Side-chain swaps in a nanobody directed at a PASTA domain-containing protein

The target is a PASTA domain-containing protein from Mycobacteriaceae.

Target sequence, possibly a single domain of the protein: MVVPTSAPTRSWTMPDLTGRNLQAAQDAIQALTNDEVFFTSSTDLTGRGRNQVLDRNWQVCTSTPAPGATFTKDTAINFGVVRVDTERCP

Starting nanobody, numbered sequentially rather than by an antibody scheme: QVQLQESGGGLVQPGGSLRLSCAASGFTFESIFMSWVRQAPGEGREWVSFIDDNTGRTYYADSVKGRFTIARDNVKNTLYLLMDSLKSDDTAVYYCAKLGRLEGSKFRLYWGQGTQVTVSS

Structure prediction before any mutation:
């Protein structure tokens, strides 16, 4: 149980999530923002338009916003991804 | 279990300096960063600075760039915030926070209890 705090966080700084699997990256954003940013999107960087059905099978190559950038609950977060094991970040 | 303990806060005049410390203990399986977060009375929390646990790269909010320095001593497991050129709007409770996880668990944001910094003449 988390003890109630005063005002909620209004902004956060994007951590460097590159090199981690997509599930871990999504989990980190949820933990960082206390679920205020629950949904993120991802893009297959190979251009093949594949769906990221099982997130742990994809690795993060890029993030929007970039590491170090400020974001809010209204910021669209996107992870550019390729498959683990068989693909390298461009 | 992860525990974070801040110290070094106090009353300082504008233009002054302070060094905050955050002693960390406990085990994490995977770490993303350690950070300083501040909260002024009646306001939301503001991320001030963080240091990536893997690369050591540092990041700062625009409001503190050039005045604050984050540093980490991995031997002592201690995070520092060196604050220079302090202004009245730096007055806040400063929290140490760590983003990481224990084995078999999801990521969590671990918090200290905070240390008060007051900048007043």
């Amino acid at each position: 149980m988390v003890v109630p705090t005063s005002a909620p966080t209004r902004s956060w700084t994007m951590p460097d999530l590159t090199g981690r699997n997509l599930q871990a990256a999504q989990d980190a954003i949820q933990a960082l923002t206390n679920d205020e940013v629950f949904f993120t999107s991802s893009t297959d960087l190979t251009g093949r338009g594949r769906n990221q059905v099982l997130d742990r099978n994809w690795q993060v190559c890029t993030s929007t916003p970039a590491p170090g950038a400020t974001f809010t609950k209204d910021t669209a977060i996107n992870f550019g991804v390729v498959r683990v094991d068989t693909e390298r970040c461009p | 279990q992860v525990q974070l303990q801040e110290s070094g806060g106090g009353l300082v005049q504008p233009g002054g300096s302070l060094r905050l410390s955050c002693a960390a203990s406990g085990f994490t399986f995977e770490s993303i960063f350690m950070s300083w977060v501040r909260q002024a009375p009646g306001e939301g929390r503001e991320w001030v600075s963080f240091i990536d646990d893997n690369t050591g790269r540092t990041y700062y909010a625009d409001s503190v760039k050039g005045r604050f320095t984050i540093a980490r001593d991995n031997v002592k497991n201690t995070l520092y915030l060196l604050m220079d050129s302090l202004k009245s709007d730096d007055t806040a409770v400063y929290y140490c926070a760590k983003l990481g996880r224990l084995e078999g668990s999801k990521f969590r944001l671990y918090w200290g209890q905070g240390t008060q910094v007051t900048v007043s003449s």

All structures and outcomes here are computed, and statements about binding reflect predicted interface quality with no experiment behind them.

1. The first round puts threonine in place of Phe107, a binder CDR3 residue that rests against Ala24, Asp27 and Ala28 on a helical stretch of the target. The swap is predicted to be severely damaging, and the starting design remains the parent on which the next swap is made. The model finds no reliable placement for the variant. A small, polar side chain probably cannot cover the surface that the two target alanines leave open to an aromatic ring.

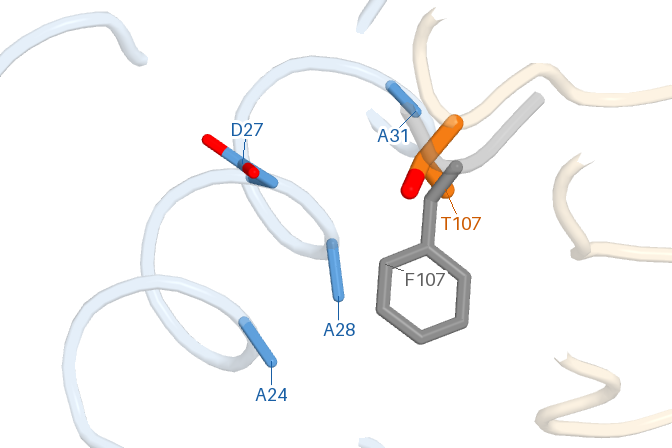
Threonine (orange) in place of binder Phe107 (gray), with target Ala24, Asp27, Ala28 and Ala31 in blue. Throughout, dashed lines are the polar contacts of just the one model drawn; some don't hold up in repeat predictions, and the text doesn't count them.

2. Aspartate goes in place of Glu30 in CDR1, which forms a salt bridge with target Arg20. The model treats the change as tolerated, with no clear gain or loss, and the parent is kept. Asp30 makes the same salt bridge, suggesting that either length of acidic side chain can reach the flexible arginine.

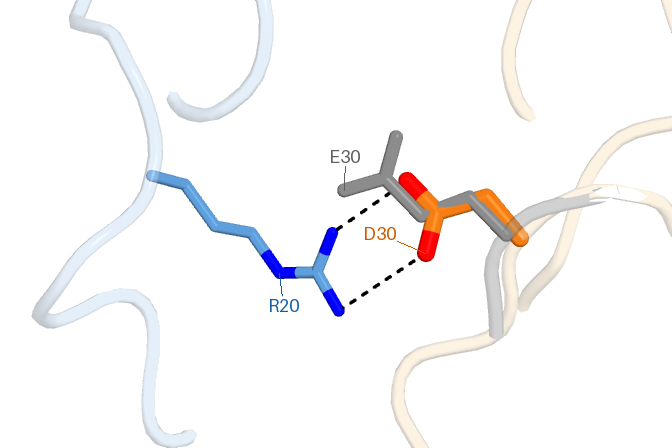
Aspartate in place of binder Glu30, with target Arg20.

3. This round tries leucine in place of Phe107, whose ring lies on target Ala24, Asp27 and Ala28. By the model, the variant is less likely to bind, and it is set aside. Leu107 keeps Asp27 and Ala28 but misses Ala24. Elsewhere, binder Asp52 and Arg57 gain salt bridges to target Arg20 and Asp16, respectively, and binder Leu99 meets target Ala28. Binder Glu30 loses its bridge to Arg20, however, and binder Ile32 leaves target Leu17. The smaller side chain may shift the interface without making up for the lost coverage.

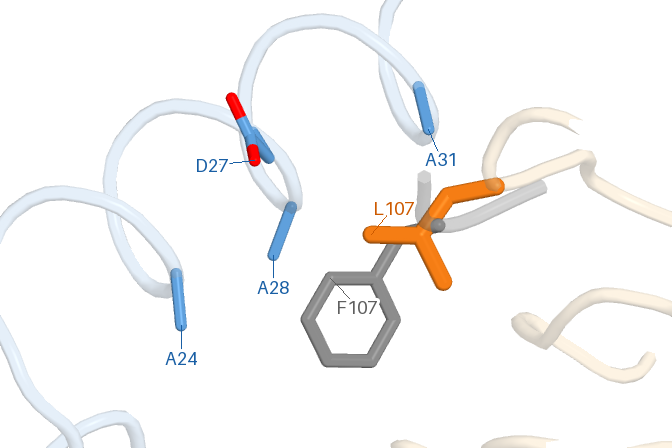
Leucine in place of binder Phe107, with target Ala24, Asp27, Ala28 and Ala31.

4. Valine is tested in place of Ile32, a CDR1 residue in contact with target Leu17 and Arg20. The predicted damage is large, so the parent stands. No dependable binding arrangement emerges. Valine is also branched and hydrophobic but is one carbon smaller, so the fit against this target loop may require the full reach of isoleucine.

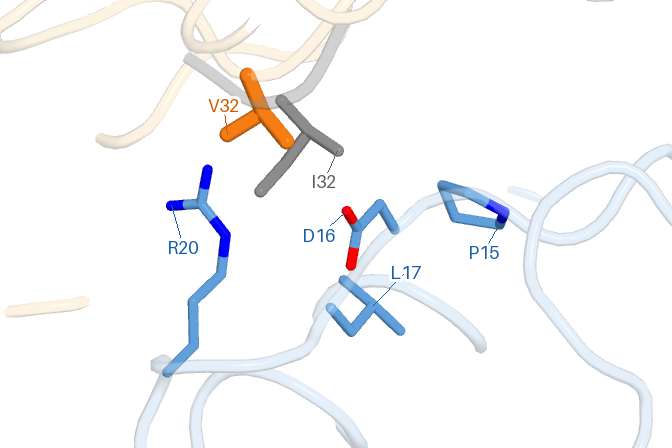
Valine in place of binder Ile32, laid onto the parent's pose, with target Pro15, Asp16, Leu17 and Arg20.

5. The next swap is glutamine in place of Leu109, which extends from CDR3 to touch target Leu32. It is predicted to be damaging and is not carried forward. The modelled complex is too uncertain to assign new contacts. A polar amide is plausibly a poor partner for the target leucine, since burying it costs hydrogen bonds to water.

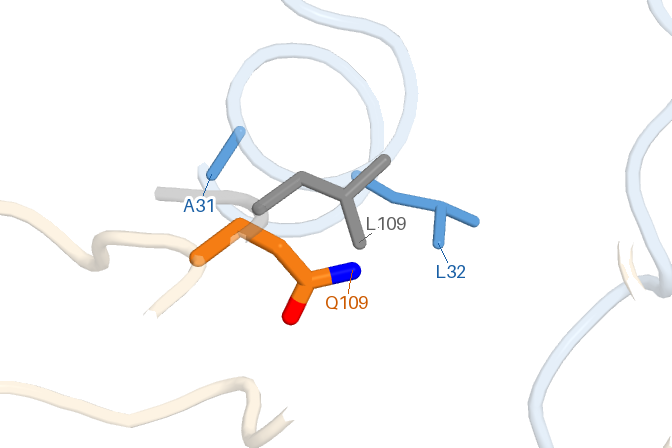
Glutamine in place of binder Leu109, with target Ala31 and Leu32.

6. Arginine is introduced in place of Asn54, a CDR2 residue that only grazes target Arg20. This variant is more likely to bind, by the model, and becomes the parent. Arg54 donates a hydrogen bond to the backbone of target Thr18 and lies against Arg20. Its length appears to provide enough new contact to outweigh bringing two positive charges together.

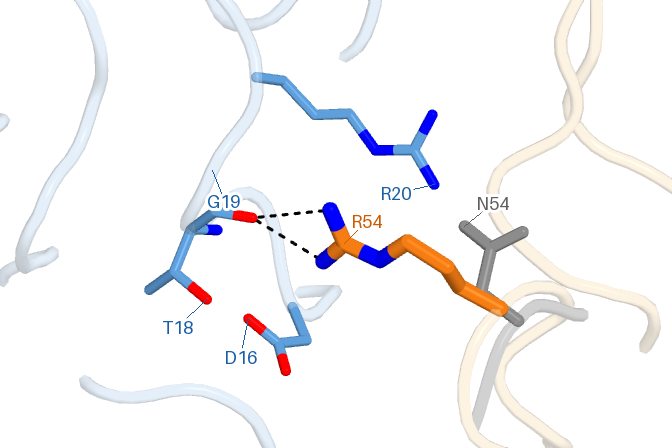
Arginine in place of binder Asn54, with target Asp16, Thr18, Gly19 and Arg20.

7. Histidine goes in place of Phe50, a CDR2 residue that in the current parent sits against target Thr13 and Pro15. The swap is predicted to be advantageous and joins Arg54 in the parent. His50 stays against Thr13 and adds a hydrogen bond to it, although neither it nor binder Ile32 now touches Pro15. A ring with polar nitrogens probably suits threonine, which offers both a polar group and a small nonpolar surface.

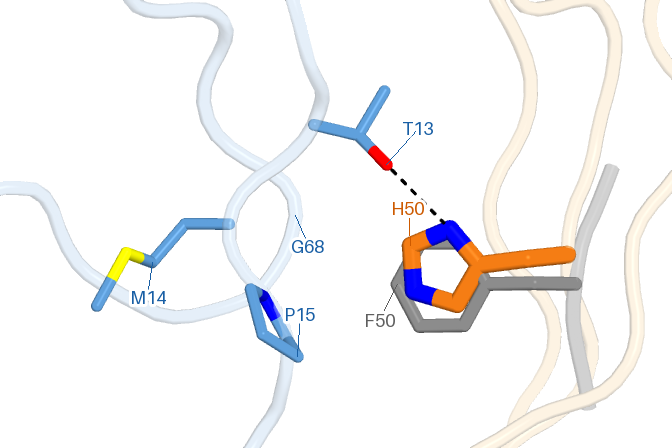
Histidine in place of binder Phe50, with target Thr13, Met14, Pro15 and Gly68.

8. This round puts valine in place of Phe107, which still covers target Ala24, Asp27 and Ala28. Binding becomes less likely in the model, and phenylalanine stays. Like leucine, valine reaches Asp27 and Ala28 but not Ala24. Packing is also lost between binder Arg54 and target Arg20, and between binder Tyr59 and target Pro67. Hydrophobic character alone seems insufficient here without the span of the ring.

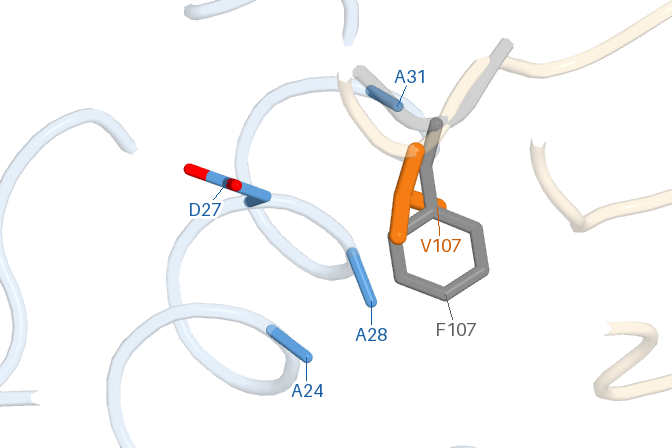
Valine in place of binder Phe107, with target Ala24, Asp27, Ala28 and Ala31.

9. Isoleucine is tried in place of Asp52, whose negative charge in CDR2 lies close to that of target Asp16. The model rates the swap as strongly damaging, and it is dropped. The variant cannot be positioned with confidence, and the parent's contacts do not explain why removing an apparent repulsion should hurt. Aspartate may support the shape of CDR2, or a bulky hydrophobic group may fit poorly in these polar surroundings.

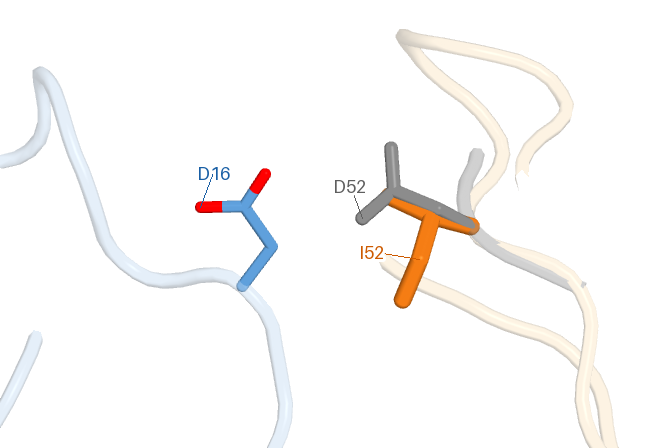
Isoleucine in place of binder Asp52, laid onto the parent's pose, with target Asp16.

10. The next round tests methionine in place of Phe33, a CDR1 residue that leans on target Pro15. The change is predicted to be advantageous, and the parent now carries Met33, His50 and Arg54. Met33 keeps Pro15 and also reaches target Leu32. In the binder framework, Arg45 gains backbone-to-backbone hydrogen bonds with target Pro8 and Arg10 and packs against Thr9, while binder Ser31 loses its backbone hydrogen bond to target Arg20. The flexible, unbranched side chain may let the nanobody settle so that its framework engages the target.

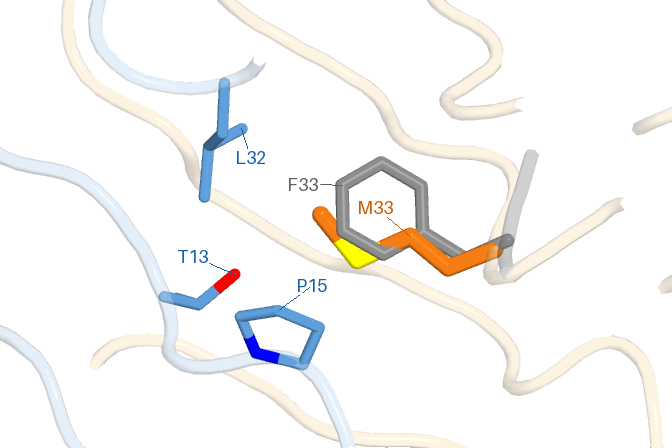
Methionine in place of binder Phe33, with target Thr13, Pro15 and Leu32.

11. Glutamate goes in place of Arg101, a CDR3 residue with no persistent contact with the target. The variant is about as likely to bind as the parent, by the model, and is not adopted. Glu101 makes no lasting contact either, which probably explains why the charge reversal is tolerated.

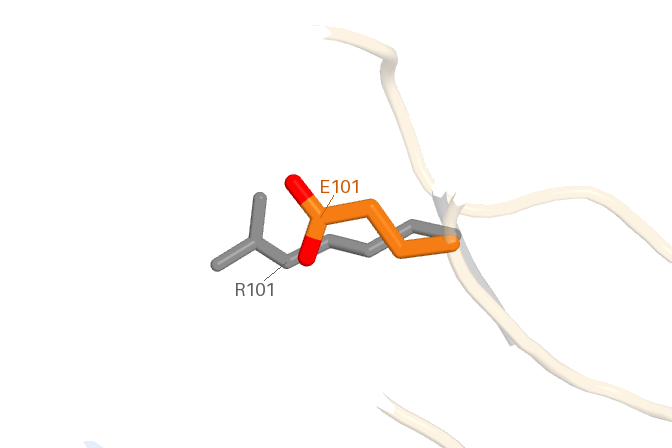
Glutamate in place of binder Arg101, with no target residue near enough to draw.

12. Valine in place of Ile32 is now tested on the current parent, where the isoleucine still contacts target Leu17 and Arg20. As in round 4, the variant is far less likely to bind in the model, and isoleucine is retained. Again no credible complex results. The repeat suggests that the need for the longer side chain persists despite the swaps made around it.

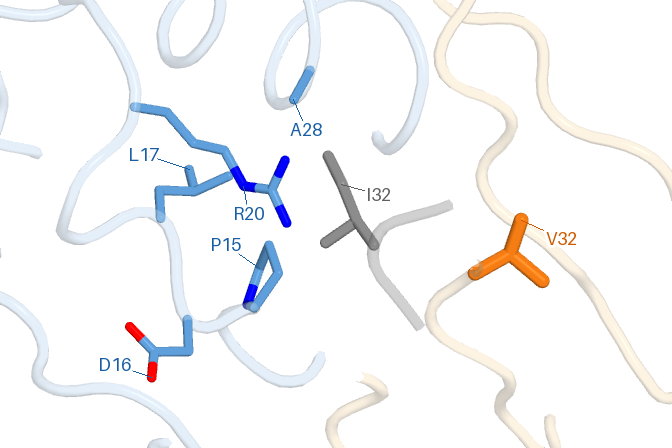
Valine in place of binder Ile32, laid onto the parent's pose, with target Pro15, Asp16, Leu17, Arg20 and Ala28.

13. This round places valine in place of Gly100, a CDR3 residue that does not consistently touch the target. The swap is predicted to be highly damaging, leaving the parent unchanged. The variant has no well-defined position on the target, and no direct contact of the glycine accounts for this. Glycine allows tight spacing and backbone angles that valine does not, so it may help CDR3 present Phe107 and Leu109.

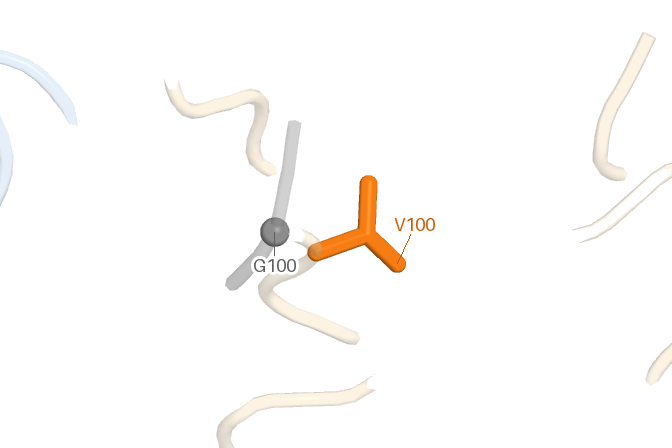
Valine in place of binder Gly100, laid onto the parent's pose, with no target residue near enough to draw.

14. Serine is tested in place of Glu103, another CDR3 residue without a stable target contact. The model finds this variant less likely to bind, and Glu103 stays. Ser103 also has no steady partner on the target, so the contacts leave the result unexplained. An effect on loop shape or overall charge is possible.

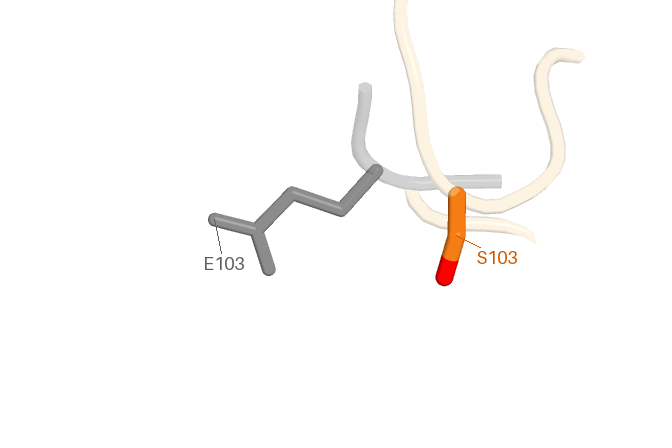
Serine in place of binder Glu103, with no target residue near enough to draw.

15. Leucine goes in place of Met33, which spans target Pro15 and Leu32. The prediction is that the swap is damaging, so methionine is kept. Leu33 touches only Pro15. Binder Arg45 and Trp47 both lose backbone-to-backbone hydrogen bonds with target Ser11, and Trp47 also parts from target Thr9. Of the side chains tried here, only methionine reaches Leu32, and its slender shape may also help seat the framework.

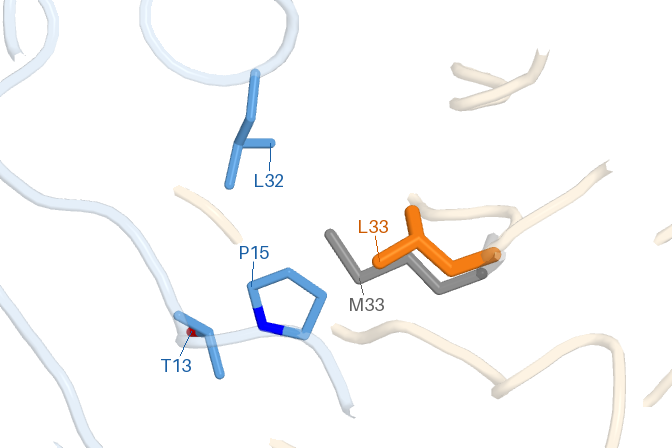
Leucine in place of binder Met33, with target Thr13, Pro15 and Leu32.

16. The swap in this round is serine in place of Glu30, the salt-bridge partner of target Arg20. By the model, binding is less likely, and the parent is retained. Ser30 forms a hydrogen bond to Arg20 instead. Binder Ser31 regains its backbone hydrogen bond to Arg20 and binder Arg54 gains a bond to the backbone of target Asp16, while binder Trp47 loses its packing against target Ser11. Given that aspartate is tolerated, the negative charge appears to be what matters at this position.

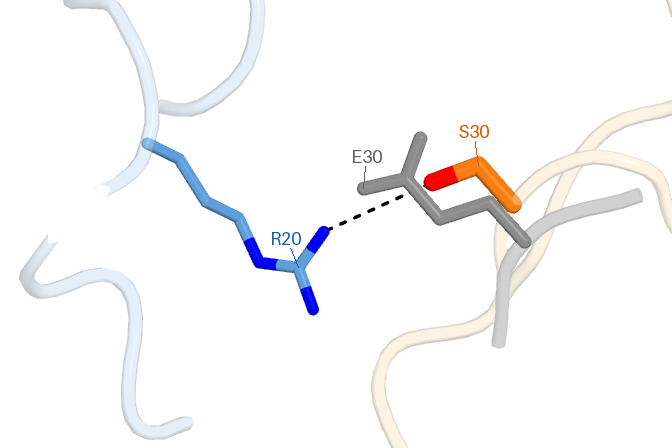
Serine in place of binder Glu30, with target Arg20.

17. Glutamate is tried in place of His50, which rests on target Thr13 and hydrogen bonds to it. This swap is predicted to be very damaging and is discarded. The model offers no trustworthy structure for the complex. Phenylalanine and histidine both supply a ring, whereas glutamate probably gives up that packing and brings a poorly compensated charge into the interface.

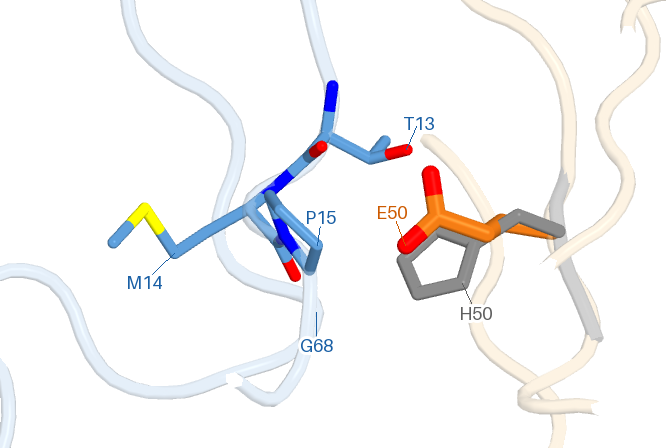
Glutamate in place of binder His50, laid onto the parent's pose, with target Thr13, Met14, Pro15 and Gly68.

The best design overall is the parent from round 10, with methionine in place of Phe33, histidine in place of Phe50 and arginine in place of Asn54. By the model, it is far more likely to bind than the starting nanobody, and its interface is predicted with confidence.

Final sequence: QVQLQESGGGLVQPGGSLRLSCAASGFTFESIMMSWVRQAPGEGREWVSHIDDRTGRTYYADSVKGRFTIARDNVKNTLYLLMDSLKSDDTAVYYCAKLGRLEGSKFRLYWGQGTQVTVSS

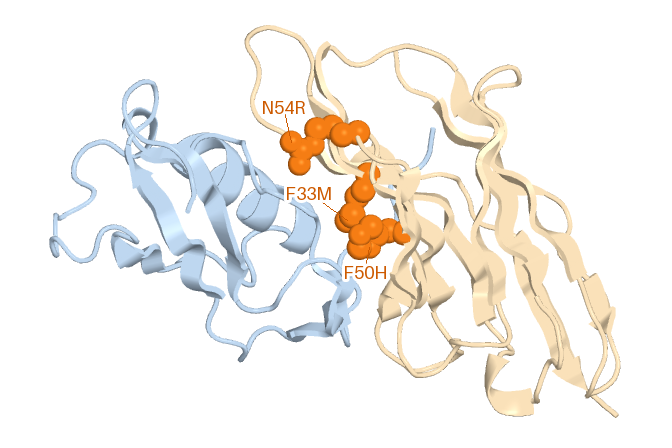
The whole final complex, with the target in pale blue, the binder in pale orange and the side chains that differ from the start as orange spheres.

Against the target's helical surface, the predictions favor hydrophobic binder side chains with enough reach: an aromatic ring at 107 over target Ala24, Asp27 and Ala28, leucine at 109 against target Leu32, and methionine at 33 spanning target Pro15 and Leu32. Along the target loop from Asp16 to Arg20, they favor isoleucine at binder position 32, an acidic residue at 30 to pair with Arg20, and arginine at 54 to reach the Thr18 backbone. Beside target Thr13, the preferred residue at binder position 50 is histidine, a ring that can hydrogen bond.

The modelled interface also draws on binder framework residues that no round varies. Arg45 and Trp47 pair with the target backbone between Pro8 and Ser11, Glu43 forms a salt bridge with target Arg10, and Tyr95 and Trp111 lie against target Pro4.

In the binder, the predictions argue against smaller side chains at 32 and 107, a polar amide at 109, leucine at 33, glutamate at 50 and loss of the charge at 30. They also favor keeping Asp52, Gly100 and Glu103, whose value is not evident from direct contacts with the target.